The target is a bacterial DUF488 domain-containing protein.

Target sequence: MAQHVHIKRAYEQADDADGYRVLIDRLWPRGVSKEDLPYDEWSKDLAPSPALRKWFGHKAENWAHFRDSYESELRTPEQKDRMRTLIKAAGGQKITLVYGAKDPDHNHALILAAELNRLY

Starting minibinder: QKIEISEEELEEVVKKLTDDEEQRESYREFFREYIKEFKNIGSLKEFAELYADADDEVDEVMIEFAKWLLKQQQ

Predicted structure:
């Protein structure tokens, strides 16, 4: 199946092919100007909770527990409603989730993209 | 010992991080929620020490904030 939702690090160059760009961090990525980080939506409420963020610290040994916890946060009715609203706002465009985390294999954007793709 | 921050202290740290008001508001919202996750000064110290070597730009902001906040509690 074609993937509808992709991820791109905030420090990579924006491209027209990105479609609907959604910033999914609660904090603005440090060191990038507003002109260099175009987005259509800043969806702070879909980011991991402060408690989960505090605990994770982007350490690889914490990844499995973080993934399971964030998946659980996203699967609540309220968060599912937010995800469906996001998909509707994209209007059939490809969605690109923009994130600041350095680790390409252990970040919340991977999890959120997977959950969003499950809703198509 | 509860961790508290005045609005004046919050503005001081936020102004150091960025000149952009929308970015400042995201830092304010996060920091207000984030301090609630620390039961006391001891837990804030533990966090700052455990994650002191973080090399992610987002984690660096959280660590800098925690260290700054500890200084304000003295």
């Amino acid at each position: 199946m074609a993937q509808h939702v992709h991820i791109k690090r905030a420090y990579e160059q924006a491209d027209d092919a990105d479609g609907y760009r959604v910033l999914i961090d609660r904090l603005w990525p440090r060191g990038v100007s507003k002109e260099d980080l175009p987005y259509d939506e800043w969806s702070k409420d879909l980011a991991p909770s402060p408690a989960l963020r505090k605990w994770f610290g982007h350490k690889a040994e914490n990844w499995a527990h973080f993934r399971d916890s964030y998946e659980s946060e996203l699967r609540t009715p309220e968060q599912k409603d937010r995800m469906r609203t996001l998909i509707k706002a994209a209007g059939g465009q490809k969605i690109t989730l923009v994130y600041g985390a350095k680790d390409p294999d252990h970040n919340h954007a991977l999890i959120l993209a997977a959950e969003l793709n499950r809703l198509y | 010992q509860k961790i508290e921050i005045s609005e004046e202290e919050l503005e001081e740290v936020v102004k150091k991080l960025t000149d952009d008001e929308e970015q400042r508001e995201s830092y304010r919202e996060f920091f207000r929620e984030y301090i609630k996750e620390f039961k006391n000064i001891g837990s804030l110290k533990e966090f700052a020490e455990l994650y002191a070597d973080a090399d992610d730009e987002v984690d660096e902001v959280m660590i800098e904030f925690a260290k700054w906040l500890l200084k304000q509690q003295q």

All structures and changes in binding described here are computed predictions, unconfirmed by measurement.

Step 1. Binder S26 rests against target W42, and binder V61 against target R30. What happens to predicted binding with S26R and V61A?

Prediction: It weakens, and the parent sequence stays. No reliable bound arrangement emerges. Arginine may crowd W42, or alanine may cover too little of R30.

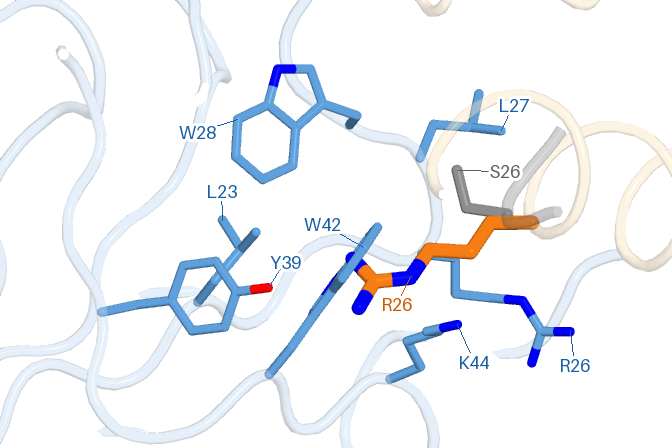
S26R overlaid on the parent's pose near target W28 and W42, with the old side chain gray, the new one orange and target residues blue. Here and below, any dashes link polar atoms that lie close in one sampled model; the text goes by what most predictions agree on, which may be fewer bonds.

Step 2. Binder E22 and E33 form salt bridges with target K34 and R26, respectively. If we introduce E22M and E33Y, does predicted binding go down?

Prediction: Yes, it drops. The variant cannot be placed with confidence, but removing acids that face basic residues is a plausible cause.

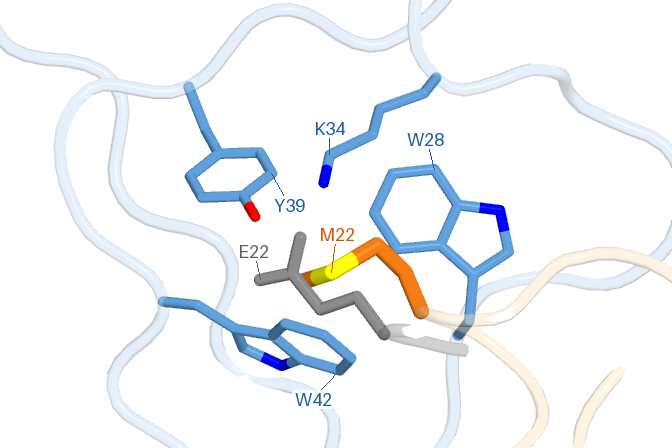
E22M overlaid on the parent's pose near target K34, Y39 and W42.

Step 3. Binder E22 pairs with target K34, while binder F30 lies against target R26 and L27. How does predicted affinity change with E22A and F30I?

Prediction: It falls. The binding geometry is uncertain, and either the missing charge or the missing aromatic ring could be responsible.

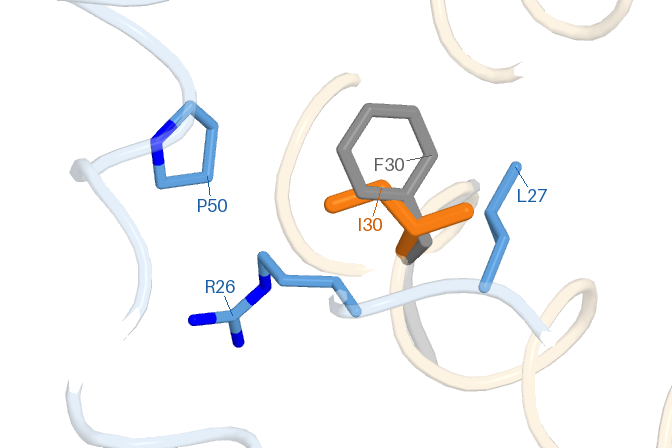
F30I beside target R26, L27 and P50.

Step 4. Binder S26 touches target W42, and binder F30 touches target R26 and L27. Are S26A and F30Y together deleterious to predicted binding?

Prediction: No, they are about neutral, and the parent sequence is kept. Both positions retain their partners, with A26 adding target K44 and Y30 adding target P50, though some contacts elsewhere lapse. A small residue at 26 and an aromatic at 30 appear acceptable.

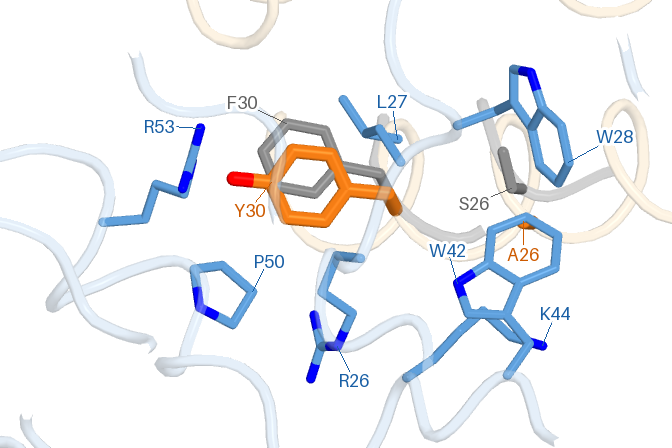
S26A and F30Y among target R26, L27, W42, K44 and P50.

Step 5. Binder E29 forms a salt bridge with target K44, and binder F47 leans on target K54. Does the E29R, F47M variant retain, exceed or fall short of the parent's predicted binding?

Prediction: It falls short, with no dependable model of the complex. Arginine probably repels K44, and methionine may replace the ring poorly.

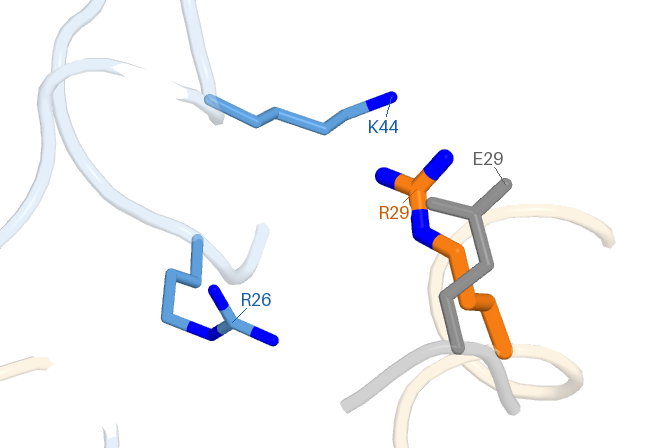
E29R near target R26 and K44.

Step 6. Binder Y34 contacts target K54, and binder V61 contacts target R30. What happens to predicted binding if we go with Y34R and V61T?

Prediction: It gets weaker. The new contacts are unclear, although a positive charge beside K54 is a likely liability.

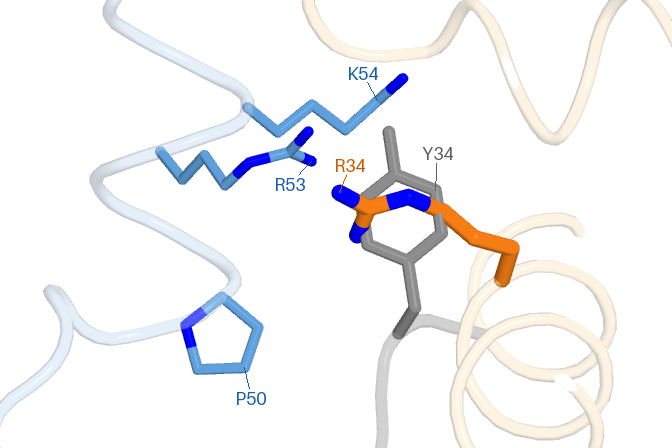
Y34R near target P50, R53 and K54.

Step 7. Binder Y34 and V58 sit against target K54 and R53, respectively. If we introduce Y34F and V58E, does predicted binding go down?

Prediction: No, it goes up, and this becomes the parent sequence. F34 still meets K54 without the hydroxyl. E58, in helix 4, forms a salt bridge with R53 and touches target L27, while binder E60 gains a bridge to target R30. These gains may outweigh E58's closeness to the like-charged target D25 and a lost bridge to target K59.

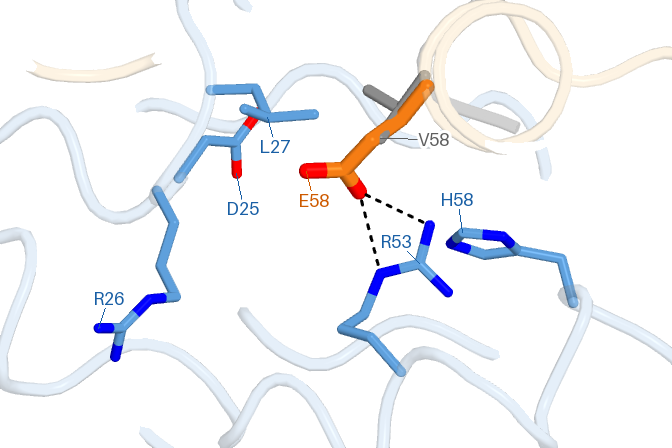
V58E among target D25, L27 and R53.

Step 8. Binder loop residue Q23 touches target W28, and binder L50 has a backbone hydrogen bond with target K59. How does predicted affinity respond to Q23H and L50E?

Prediction: It rises, and both mutations carry forward. H23 lies against W28 and hydrogen-bonds to it, while E50 keeps the backbone bond. Binder S26 gains a hydrogen bond to the W28 backbone, and binder L17 a backbone bond with target R30. A better fit around W28 may explain the gain, though neither mutation is tested alone.

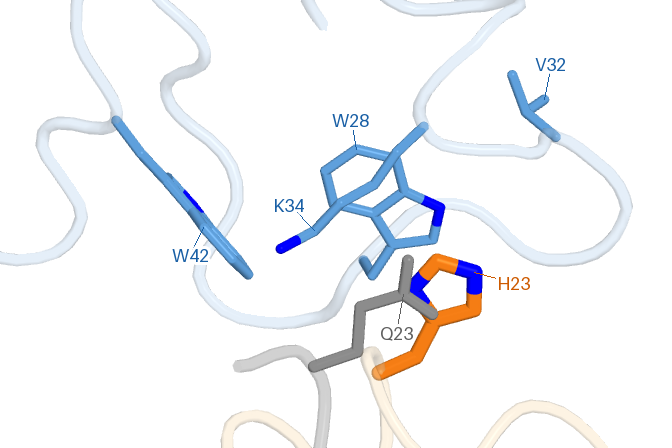
Q23H beside target W28, V32 and W42.

Step 9. Binder D56 touches target H58 and A101 and hydrogen-bonds to the backbone of target K102. Binder E57 pairs with target R30. Are D56S and E57L deleterious to predicted binding?

Prediction: Yes, severely. S56 bonds to target R53 instead, and L57 touches target P29 and R30 with no salt bridge. Hydrogen bonds to the target W28 backbone also vanish, suggesting that the disturbance spreads.

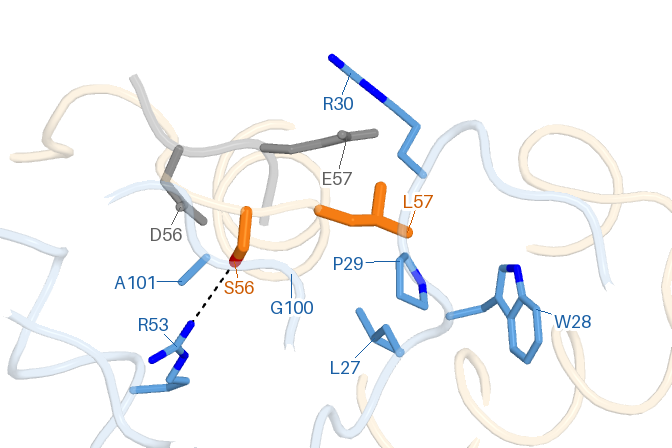
D56S and E57L near target P29, R30, R53 and A101.

Step 10. Binder E33 now rests on target P50, and binder E64 forms a salt bridge with target R30. Does the E33Q, E64F variant retain, exceed or fall short of the parent's predicted binding?

Prediction: It falls short. Q33 keeps P50, but F64 finds no lasting partner, and binder E57 also loses its bridge to R30. Poorer charge pairing around that arginine is the likely cost.

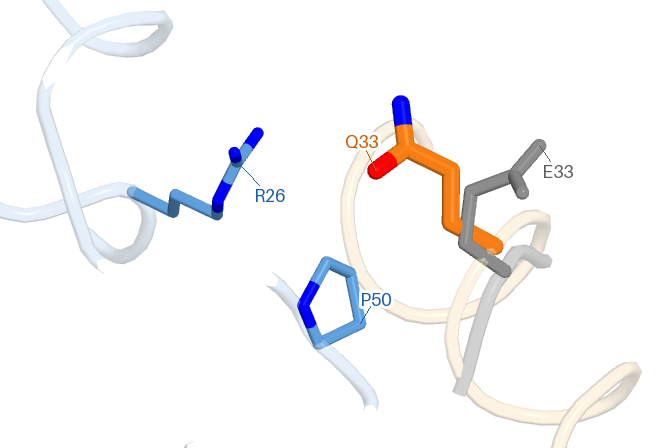
E33Q beside target R26 and P50.

Step 11. Binder E50 has a backbone bond with target K59, and binder E57 a salt bridge with target R30. What happens to predicted binding with E50L and E57D?

Prediction: It is roughly unchanged, so the parent sequence stands. L50 only grazes K59, and the shorter D57 touches R30 without bridging. Neither lost interaction seems essential.

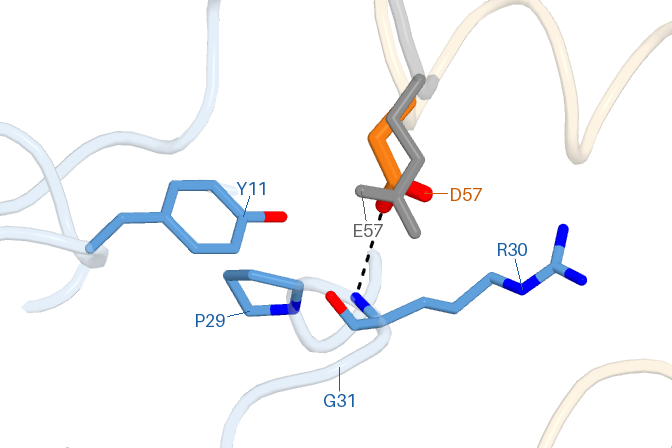
E57D near target Y11, P29 and R30.

Step 12. Binder E33 contacts target P50, and binder loop residue F38 covers target K54. If we introduce E33D and F38L, does predicted binding go down?

Prediction: Yes, sharply. D33 gains a salt bridge with target R26, but L38 scarcely reaches K54, and contacts with target W28 are lost. The ring at 38 may matter, or the shorter acid may shift helix 2.

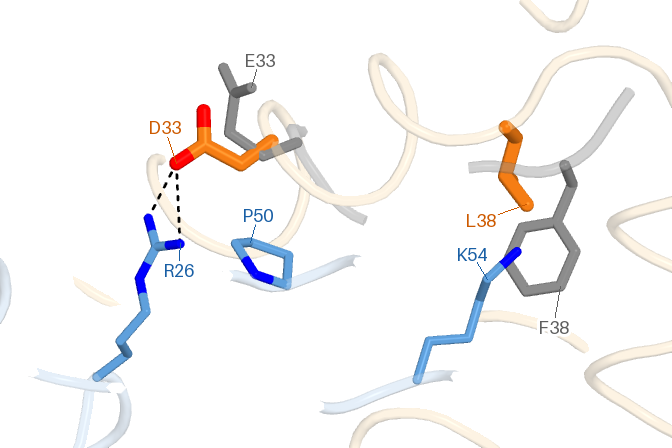
E33D and F38L with target R26, P50 and K54.

Step 13. Binder S26 and Y51 hydrogen-bond to the target backbone at W28 and W55, respectively, and Y51 also lies along target G57 and K59. How does predicted affinity change with S26A and Y51D?

Prediction: It falls. A26 still touches target W42 but loses the hydrogen bond, and D51 disengages. Both could contribute, since the alanine tolerated in step 4 replaced a serine that lacked this bond.

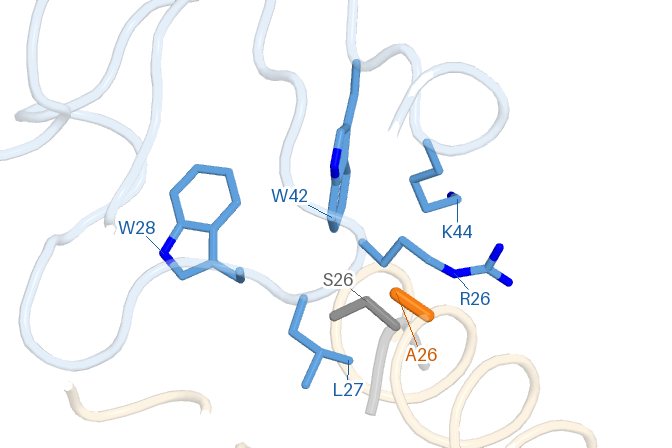
S26A beside target W28 and W42.

Step 14. Binder Y51 meets target W55, G57 and K59, while binder D56 meets target H58, A101 and K102. Are Y51W and D56V deleterious to predicted binding?

Prediction: Yes, strongly, and no convincing complex results. Tryptophan may be too bulky, and valine may suit the polar loop site poorly.

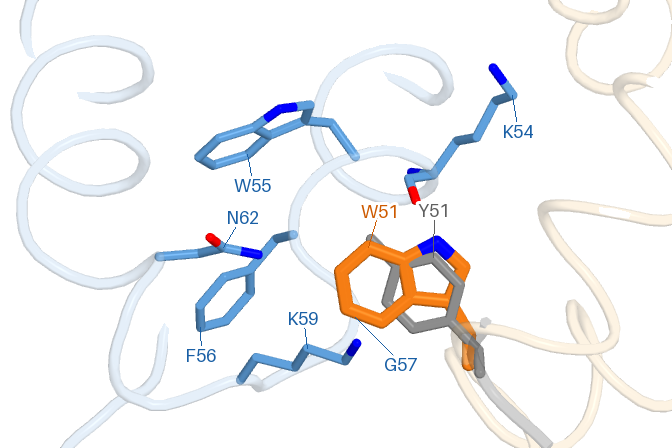
Y51W near target W55, G57 and K59.

Step 15. Binder H23 hydrogen-bonds to target W28, and binder E58 pairs with target R53. Does the H23Q, E58L variant retain, exceed or fall short of the parent's predicted binding?

Prediction: It falls short. Q23 touches W28 without the hydrogen bond. L58 lies against target D25 and has only a backbone bond with R53. Relieving repulsion from D25 apparently does not repay these losses.

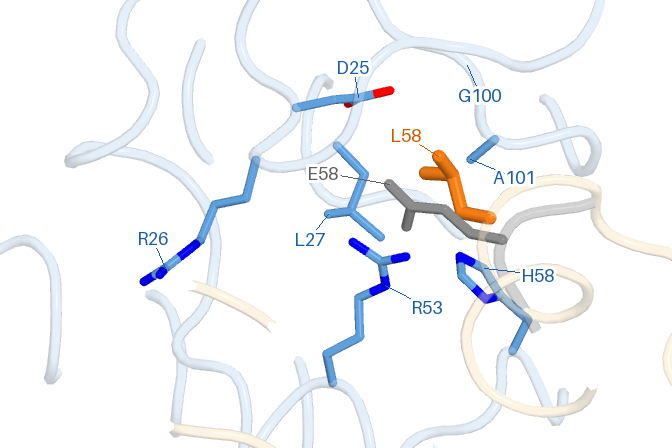
E58L among target D25, L27 and R53.

Step 16. Binder H23 and S26 both hydrogen-bond to target W28, and S26 also touches target W42. What happens to predicted binding with H23L and S26Y?

Prediction: It becomes much weaker, and the binder's placement is unresolved. Leucine lacks histidine's polar ring, and tyrosine, like arginine earlier, may overfill position 26.

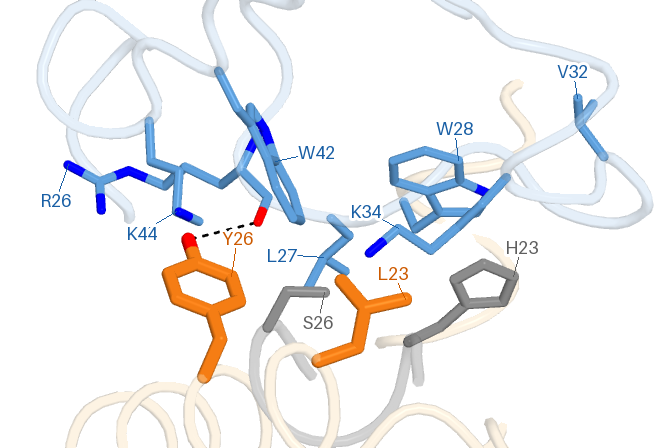
H23L and S26Y near target W28 and W42.

Step 17. Binder E58 and E64 form salt bridges with target R53 and R30, respectively. If we introduce E58D and E64D, does predicted binding go down?

Prediction: Yes, it drops. D64 keeps its bridge, but D58 makes only a backbone bond with R53 while staying near the acidic target D25. Position 58 seems to need reach as well as charge.

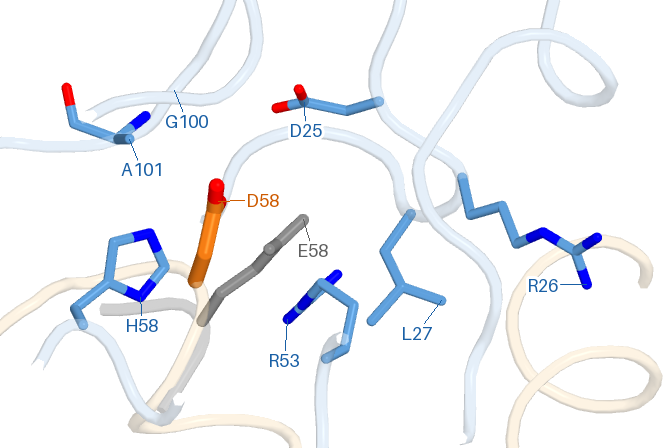
E58D near target D25 and R53.

Step 18. Binder Y51 engages target W55, G57 and K59, and binder E58 engages target L27 and R53. How does predicted affinity respond to Y51I and E58S?

Prediction: It falls. I51 makes no persistent contact, S58 has just a backbone bond with R53, and binder E57 releases target R30. Losing either the ring or the salt bridges could account for this.

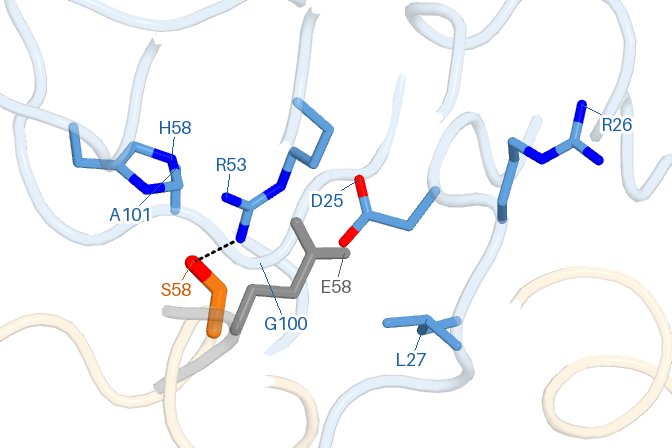
E58S near target D25, L27 and R53.

Step 19. Neither binder K2, near the N-terminus, nor binder S43, in helix 3, touches the target consistently. Are K2D and S43D deleterious to predicted binding?

Prediction: No, they are advantageous, and both are kept. D43 forms a salt bridge with target K54, while D2 has no regular partner. Binder D20 also gains a hydrogen bond to target W28. The new bridge is the simplest explanation, though a more negative binder may also suit this basic surface.

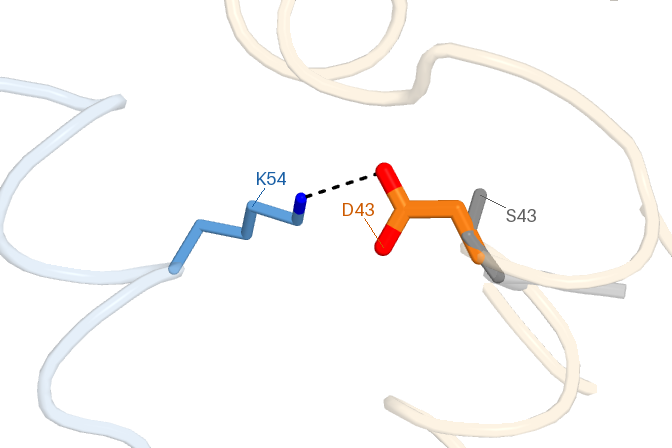
S43D beside target K54.

The best design carries K2D, Q23H, Y34F, S43D, L50E and V58E. It is predicted to bind far better than the start, with moderate confidence in the modelled interface.

Final sequence: QDIEISEEELEEVVKKLTDDEEHRESYREFFREFIKEFKNIGDLKEFAEEYADADDEEDEVMIEFAKWLLKQQQ

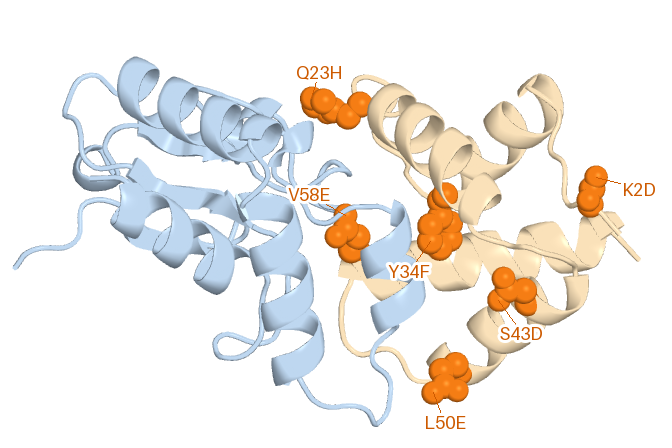
The final complex, with the target pale blue, the binder pale orange and the mutated side chains as orange spheres.

The predictions favor acids facing the target's basic residues: binder E58 and D59 at target R53, binder D43 at target K54, and binder E57, E60 and E64 around target R30. Binder E22, E29 and E33 likewise meet target K34, K44 and R26. At position 58, variants with glutamate fare better than those with shorter or uncharged side chains.

They also favor aromatic rings at binder 27 and 30 over target L27, at binder 34, 38 and 47 around target K54, and tyrosine at binder 51 beside target G57. Target W28 and W42 appear best served by histidine at binder 23 and a small residue at 26.

Because the mutations come in pairs, these preferences are inferences. They argue against bulk at binder 26, positive charge at 29 or 34, giving up the rings at 30, 38 or 51, and removing acids from 56 through 64.